Student: The target is the histone chaperone Asf1: MAKVQLCNVVVLDNPSPFQNPFQFELTFECIEELKEDLEWKMIYVGSAESEEHDQILDTIYVGPIPEGKHMFVFQTYPPDVSKIPVADALGVTVVLLTCAYRGQEFVRVGYFINNEYTEPELKENPPAQPQFDKVVRSILASEPRVSRFKINWDDTETNRQPEGSVMSANNEVGFSEDSQSAMEVM

The starting minibinder is: MKILKKDYDVYKKNLTPEKLLALVQEMEPDVKEEDFKNAEKPDIKVLEEDPDNLRVQVILLMKDGKTEFILHLEFDKNGKLIDKVVAKRPAR

A model of the two together, with the target as the first chain:
């Protein structure tokens, strides 16, 4: 049974200028006190064709974590625009929120993002080089893509697993409907 | 920013350098007040404030430039601390 359950994510400052920080309000429940920190990570997926262009925007370590529900605003750096391929700068991109315990990722939340100009002349005649100061970022906050992975929560005997190696995953859309209830039933 | 009257005591009594340091030391016992750039004037942002609740973010910056500590503190209508989250953010 998972010792930590991500209950909800609220996307703040949305829509926003492209280069604003991401701000995600996380609500999670710790069922049993943890001996190590939680590792939260935000990843910008700049190109659907290759992970080579993924950017880790931020990593934070949260602890010590007592039993109960907790709320935290994870504010991250925006993506480095110089590392975004021109072909992928506008349109649909992805941001991923992950949490790991002892090197084992147990939850991953993905959001689709629309990046577009709002000025009509830029929309009709987009420049060859993106003008990111004119780009509005819109996160599709109502449709989080939630993946949950079974990990070893035992602090006493277990080797850490590599990120993403867990075979059993529970994939859902949305938090507010079933995420908390599904975890509690399991 | 205008704060509610119920919250003045929280600011004066619970968000002091001594109290904030004690919270960081729960995570990192060896950290000292002298290690911070901003211990006397921490960066405090109100995340939520209404008659029943106060939620604040506090950012403490290390002098060595390698670490930030981010605290999220929630207080009830009586100014009692009801939740705390302490985060460590390594610098890039």
């Amino acid at each position: 049974m998972a010792k930590v359950q991500l209950c909800n994510v609220v996307v703040l400052d949305n829509p926003s200028p492209f280069q604003n920080p991401f701000q995600f309000e996380l609500t999670f429940e710790c069922i049993e006190e943890l001996k190590e920190d939680l590792e939260w990570k935000m990843i910008y997926v700049g190109s659907a064709e290759s992970e080579e262009h993924d950017q880790i925007l931020d990593t934070i370590y949260v602890g010590p974590i007592p039993e109960g529900k907790h709320m935290f605003v994870f504010q991250t750096y925006p993506p480095d625009v110089s590392k975004i391929p021109v072909a992928d700068a506008l349109g649909v991109t992805v941001v991923l929120l992950t949490c790991a315990y002892r090197g084992q990722e147990f939850v991953r939340v993905g959001y689709f993002i629309n990046n577009e100009y709002t000025e009509p002349e830029l929309k009709e005649n987009p420049p060859a080089q993106p003008q990111f100061d004119k780009v509005v970022r819109s996160i599709l906050a109502s449709e989080p893509r939630v993946s949950r992975f079974k990990i070893n929560w035992d602090d006493t005997e277990t080797n850490r697993q590599p990120e993403g190696s867990v075979m059993s995953a529970n994939n859902e859309v949305g938090f507010s409907e079933d995420s908390q209830s599904a975890m509690e039933v399991m | 920013m205008k704060i509610l009257k119920k919250d003045y005591d929280v600011y004066k009594k619970n968000l002091t350098p001594e109290k904030l340091l004690a919270l960081v030391q729960e995570m990192e016992p060896d950290v000292k007040e002298e290690d911070f750039k901003n211990a006397e004037k921490p960066d405090i942002k109100v995340l939520e404030e209404d008659p029943d609740n106060l939620r604040v973010q506090v950012i403490l910056l290390m002098k060595d430039g390698k670490t930030e500590f981010i605290l999220h503190l929630e207080f009830d209508k009586n100014g009692k601390l009801i939740d705390k989250v302490v985060a460590k953010r390594p610098a890039r």

All structures and effects on binding here are computed rather than measured. What happens with M to I at position 27 and I to M at position 70 of the binder?

Tutor: The calculation disfavors this mutant, so the starting design remains the current lead. In helix 2, M27 lies against the target's Y61, V62 and G63, whereas the shorter, branched isoleucine reaches only G63 and P64. M70 in strand 3 just grazes target I60, perhaps too little to compensate.

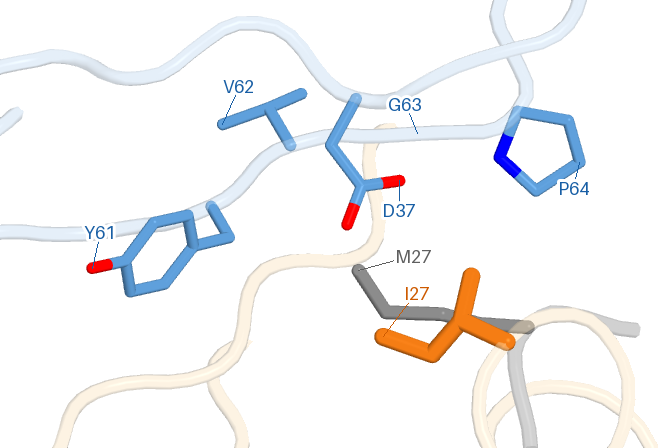
M to I at position 27 near target Y61 to P64, with the old side chain gray, the new one orange and target residues blue. Here and below, any dashes link polar atoms that lie close in one sampled model; the text follows the consensus of the predictions, so the two can differ.

Student: What about M to K at position 27 and V to I at position 86?

Tutor: This pair is favored and becomes the current lead. K27 forms a salt bridge with target D37 and hydrogen bonds to the backbone of target Y61 and G63. In strand 4, I86 keeps valine's backbone bond to target G63. Lysine's charged tip plausibly explains the gain, though neither replacement is tested alone.

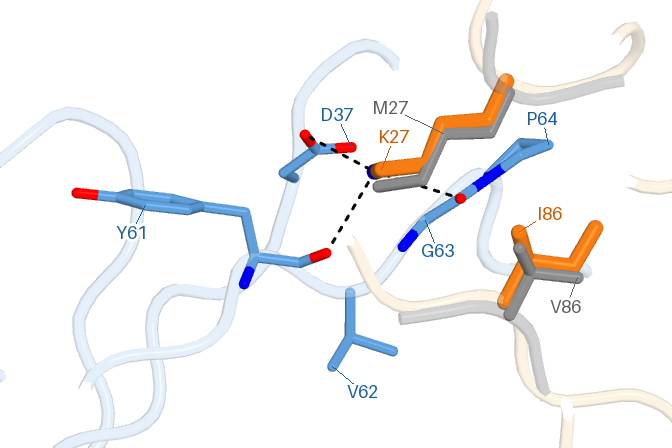
M to K at position 27 and V to I at position 86, beside target D37, Y61 and G63.

Student: And K to L at position 27 with V to F at position 85?

Tutor: That mutant is disfavored. Leucine cannot make lysine's polar bonds and only brushes target P64. F85 in strand 4 adds contact with target V62, but binder H72 loses its hydrogen bond to target V73. The polar losses may outweigh the extra packing.

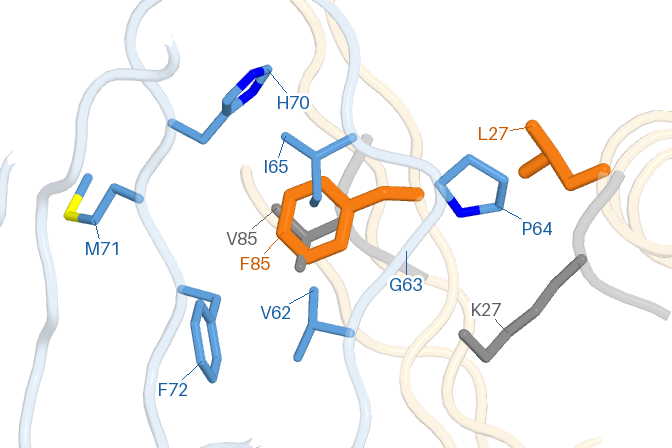
V to F at position 85 and K to L at position 27, near target V62, P64 and F72.

Student: How do H to E at position 72 and D to R at position 83 fare?

Tutor: The calculation is indifferent, so the current lead stays. E72 in strand 3 retains the hydrogen bond to the target's V73 backbone. R83 in strand 4 gives up aspartate's bond to target H70, while binder K45 gains bonds to target Q23 and Q75, possibly balancing the loss.

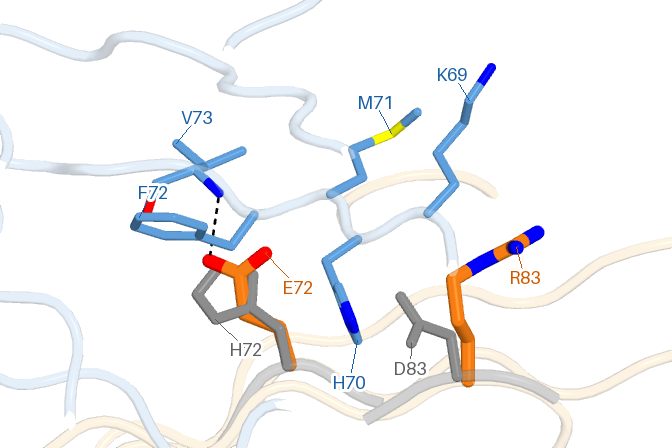
H to E at position 72 and D to R at position 83, along target K69 to V73.

Student: What of I to F at position 86 and R to M at position 92?

Tutor: They are strongly disfavored. F86 keeps the backbone bond to target G63, but binder K27 loses its bond to target Y61, perhaps disturbed by the bulky ring. At the binder's tail, arginine rests against target Y77, which methionine scarcely reaches. Either replacement could be responsible.

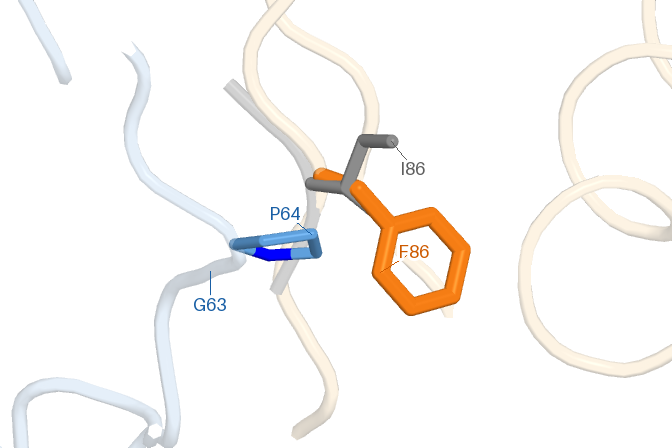
I to F at position 86, beside target G63 and P64.

Student: And K to R at position 45 with H to D at position 72?

Tutor: The calculation favors these, and both join the current lead. In strand 1, R45 hydrogen bonds to target Q23 and Q75, which lysine only skims; arginine's broad tip suits such amides. D72 preserves histidine's contacts with target F72 and V73. Binder L47 and Q57 also engage V73, suggesting a closer fit, though the credit cannot be divided.

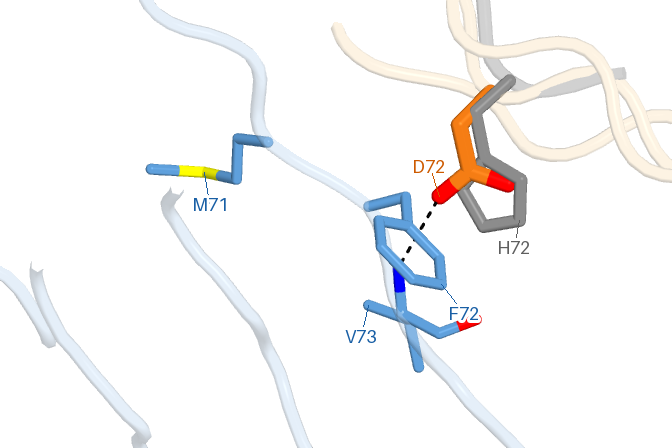
H to D at position 72, facing target M71, F72 and V73.

Student: What follows from Q to V at position 57 and R to F at position 92?

Tutor: This mutant is disfavored. In strand 2, valine's side chain cannot reproduce glutamine's hydrogen bond to the target's V73 backbone. F92 still meets target Y77 but loses arginine's packing and backbone bond with target L57. Both replacements remove hydrogen bond donors, a likely cost.

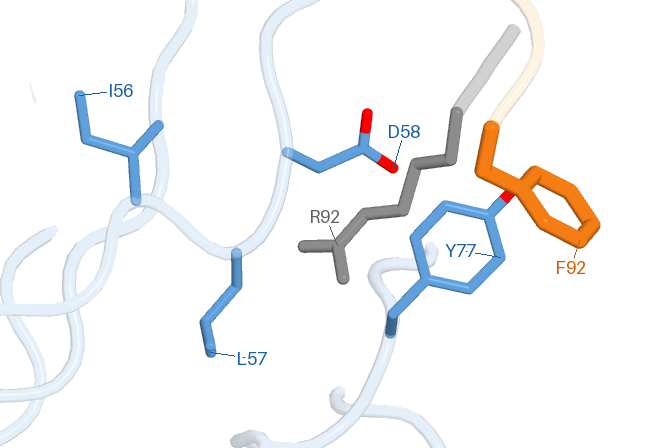
R to F at position 92, near target L57 and Y77.

Student: How about D to H at position 83 and A to V at position 91?

Tutor: They are neither favored nor disfavored, and are not kept. H83 loses aspartate's bonds to target H70 and the M71 backbone, which suggests these are dispensable. Position 91, in the tail, has no lasting target contact either way.

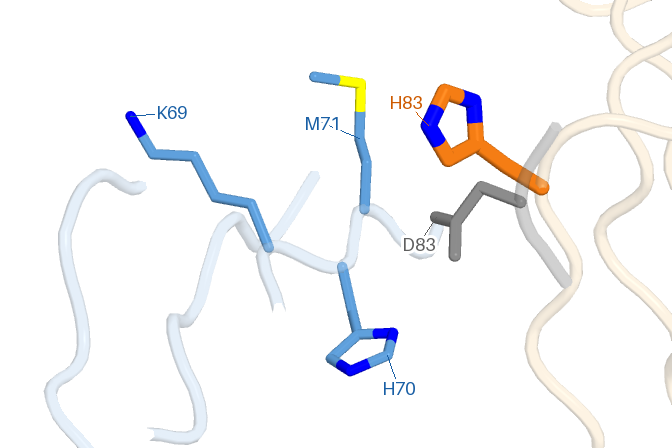
D to H at position 83, beside target K69, H70 and M71.

Student: And Q to W at position 57 with R to A at position 89?

Tutor: The calculation heavily disfavors them and cannot place the binder reliably, so the new contacts are unknown. In the current lead, R89 in strand 4 pairs with target D58 and lies against target I60 and Y77. Alanine lacks that charge and reach, and tryptophan may also crowd target V73.

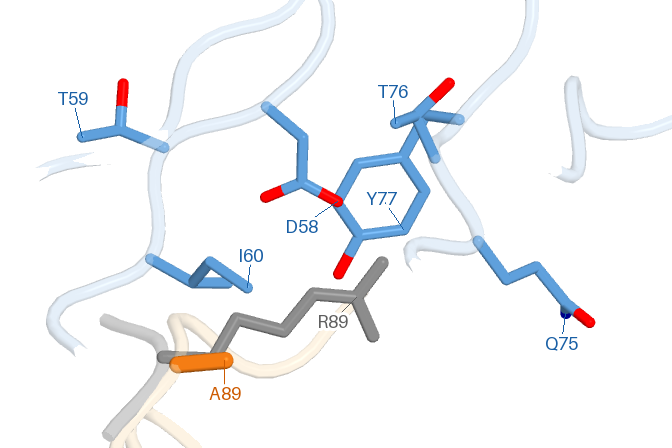
R to A at position 89, laid onto the current lead's pose near target D58, I60 and Y77.

Student: What about E to I at position 49 and D to N at position 72?

Tutor: The pair comes out disfavored, and the contacts do not explain why. Position 49 in strand 1 has no stable target contact before or after, and N72 keeps aspartate's contacts with target F72 and V73.

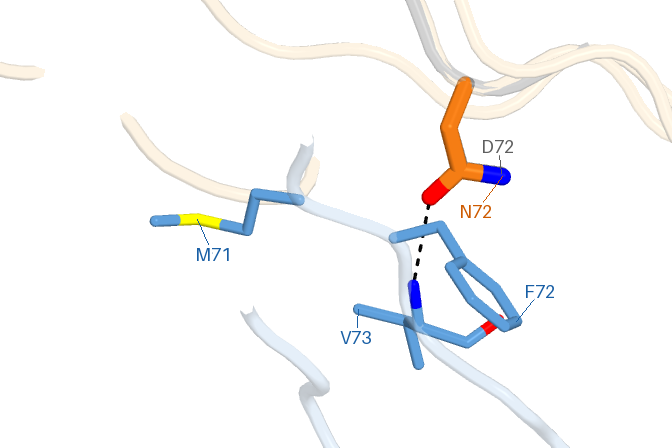
D to N at position 72, facing target F72 and V73.

Student: How do E to G at position 26 and R to L at position 89 compare?

Tutor: They are sharply disfavored, with no trustworthy model of the complex. Leucine cannot form arginine's salt bridge to target D58. E26 only grazes target P64, but glycine might loosen helix 2.

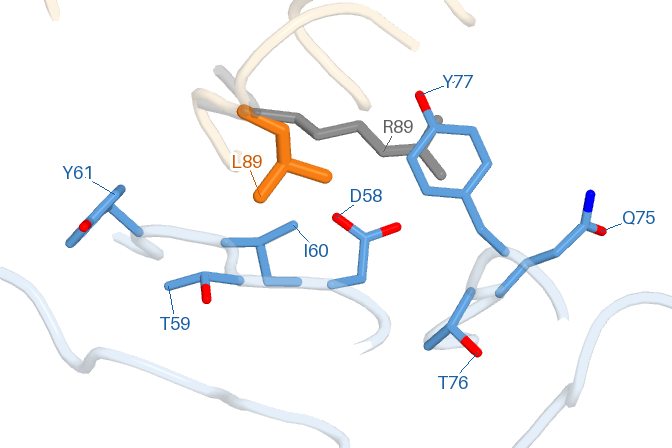
R to L at position 89, laid onto the current lead's pose near target D58, I60 and Y77.

Student: And D to W at position 83 with R to D at position 92?

Tutor: The calculation disfavors this mutant by a wide margin. W83 trades aspartate's hydrogen bonds for packing against target M71, and D92 loses arginine's hold on target L57 and Y77. A negative charge may also sit poorly near target D58.

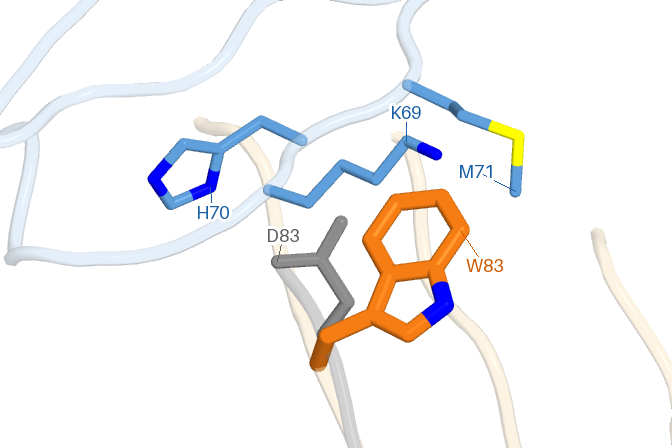
D to W at position 83, beside target H70 and M71.

Student: What happens with K to S at position 27 and R to K at position 89?

Tutor: The calculation has no clear preference, so the current lead stands. K89 loses contact with target Y77 but keeps the salt bridge to target D58. Serine gives up lysine's bridge to target D37, yet binder K88 takes it over, which may cushion the loss.

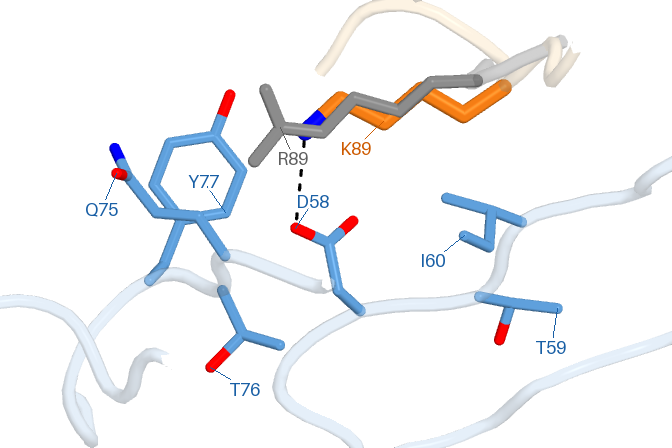
R to K at position 89, near target D58, I60 and Y77.

Student: What of E to M at position 49 and D to Y at position 83?

Tutor: That combination is disfavored. M49, like glutamate, has no settled target contact. Y83 lies against target H70 and M71, keeping the M71 backbone bond but losing the bond to H70. Histidine here loses it without penalty, so the cause is unclear.

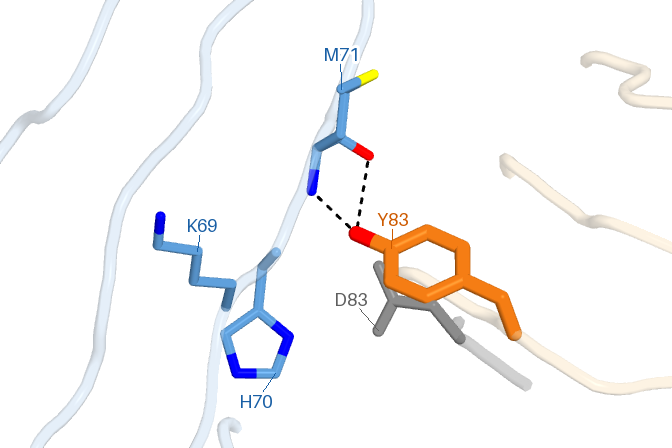
D to Y at position 83, beside target H70 and M71.

Student: And D to H at position 83 with P to K at position 90?

Tutor: This mutant is about level with the current lead, which stays. H83 again drops aspartate's hydrogen bonds. In strand 4, K90 exchanges proline's packing against target Y61 for a glancing contact with target T59, apparently at little cost.

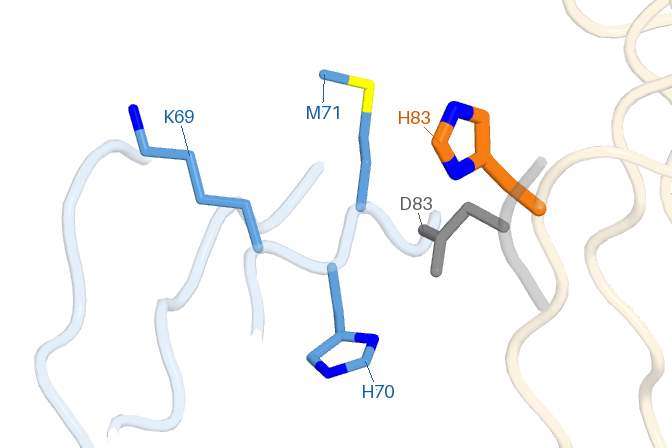
D to H at position 83, near target K69, H70 and M71.

Student: How about R to K at position 45 and R to L at position 89?

Tutor: The calculation strongly disfavors them. K45 retains the bonds to target Q23 and Q75. L89 still touches target I60 but loses D58 and Y77. Since the mutant with K89 also loses Y77 and holds level, the missing salt bridge is the likeliest cause.

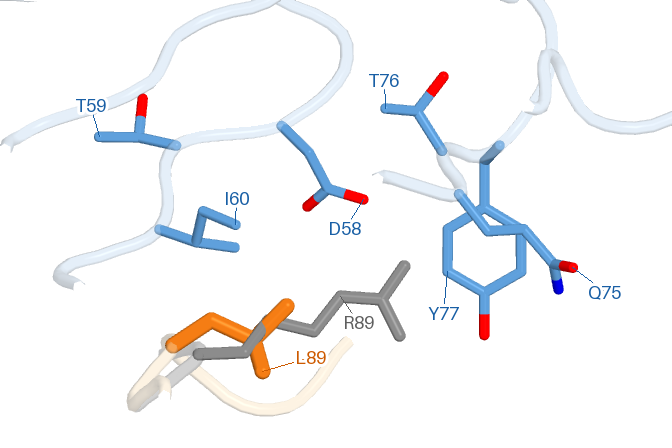
R to L at position 89, near target D58, I60 and Y77.

Student: And D to T at position 50 with D to H at position 83?

Tutor: The result is essentially a tie, and neither is kept. Position 50 in strand 1 makes no steady contact in either form. H83 swaps aspartate's bonds for one to the target's K69 backbone and rests against target H70.

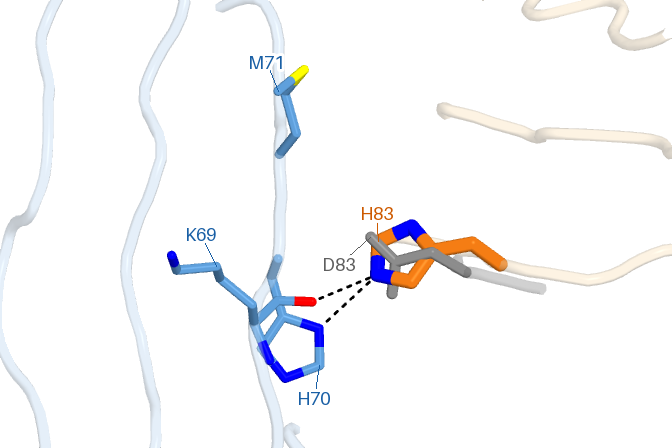
D to H at position 83, alongside target K69, H70 and M71.

Student: Which design is best overall?

Tutor: The current lead, strongly favored over the start, carries M to K at position 27, K to R at position 45, H to D at position 72 and V to I at position 86. Its interface is confidently predicted, and its sequence is: MKILKKDYDVYKKNLTPEKLLALVQEKEPDVKEEDFKNAEKPDIRVLEEDPDNLRVQVILLMKDGKTEFILDLEFDKNGKLIDKVIAKRPAR

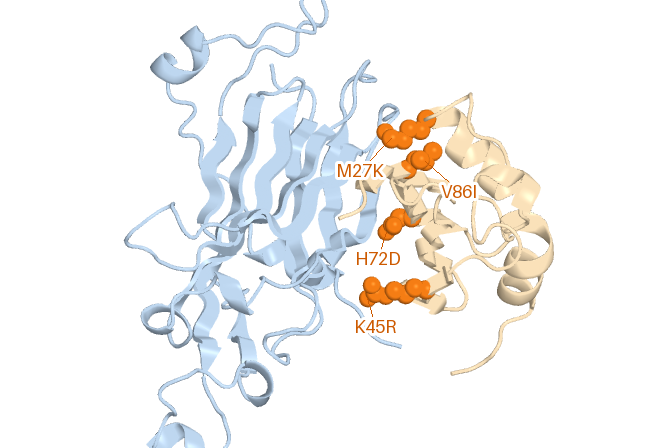
The final complex, with the target pale blue, the binder pale orange and side chains that differ from the start as orange spheres.

Student: What does this target want from a binder?

Tutor: The predictions favor a strand whose backbone, at positions 86 and 88, pairs with target G63 and Y61, supported by positive charges facing the target's aspartates. The clearest preference is a long, basic side chain at 89 for target D58. Lysine at 27 serves target D37, though K88 can apparently substitute.

Around these, the favored design has hydrogen bond donors at 45 and 57, aspartate at 72, aliphatic side chains at 47 and 85 against target V73 and F72, and arginine at 92 against target L57 and Y77. Position 83 accepts aspartate, histidine or arginine.

Disfavored mutants carry uncharged residues at 89, leucine or isoleucine at 27, tryptophan or tyrosine at 83, phenylalanine at 85 or 86, or replacements of Q57 or R92. Because replacements come in pairs, these individual preferences are inferences, but the predictions generally argue against trading polar contacts for hydrophobic bulk.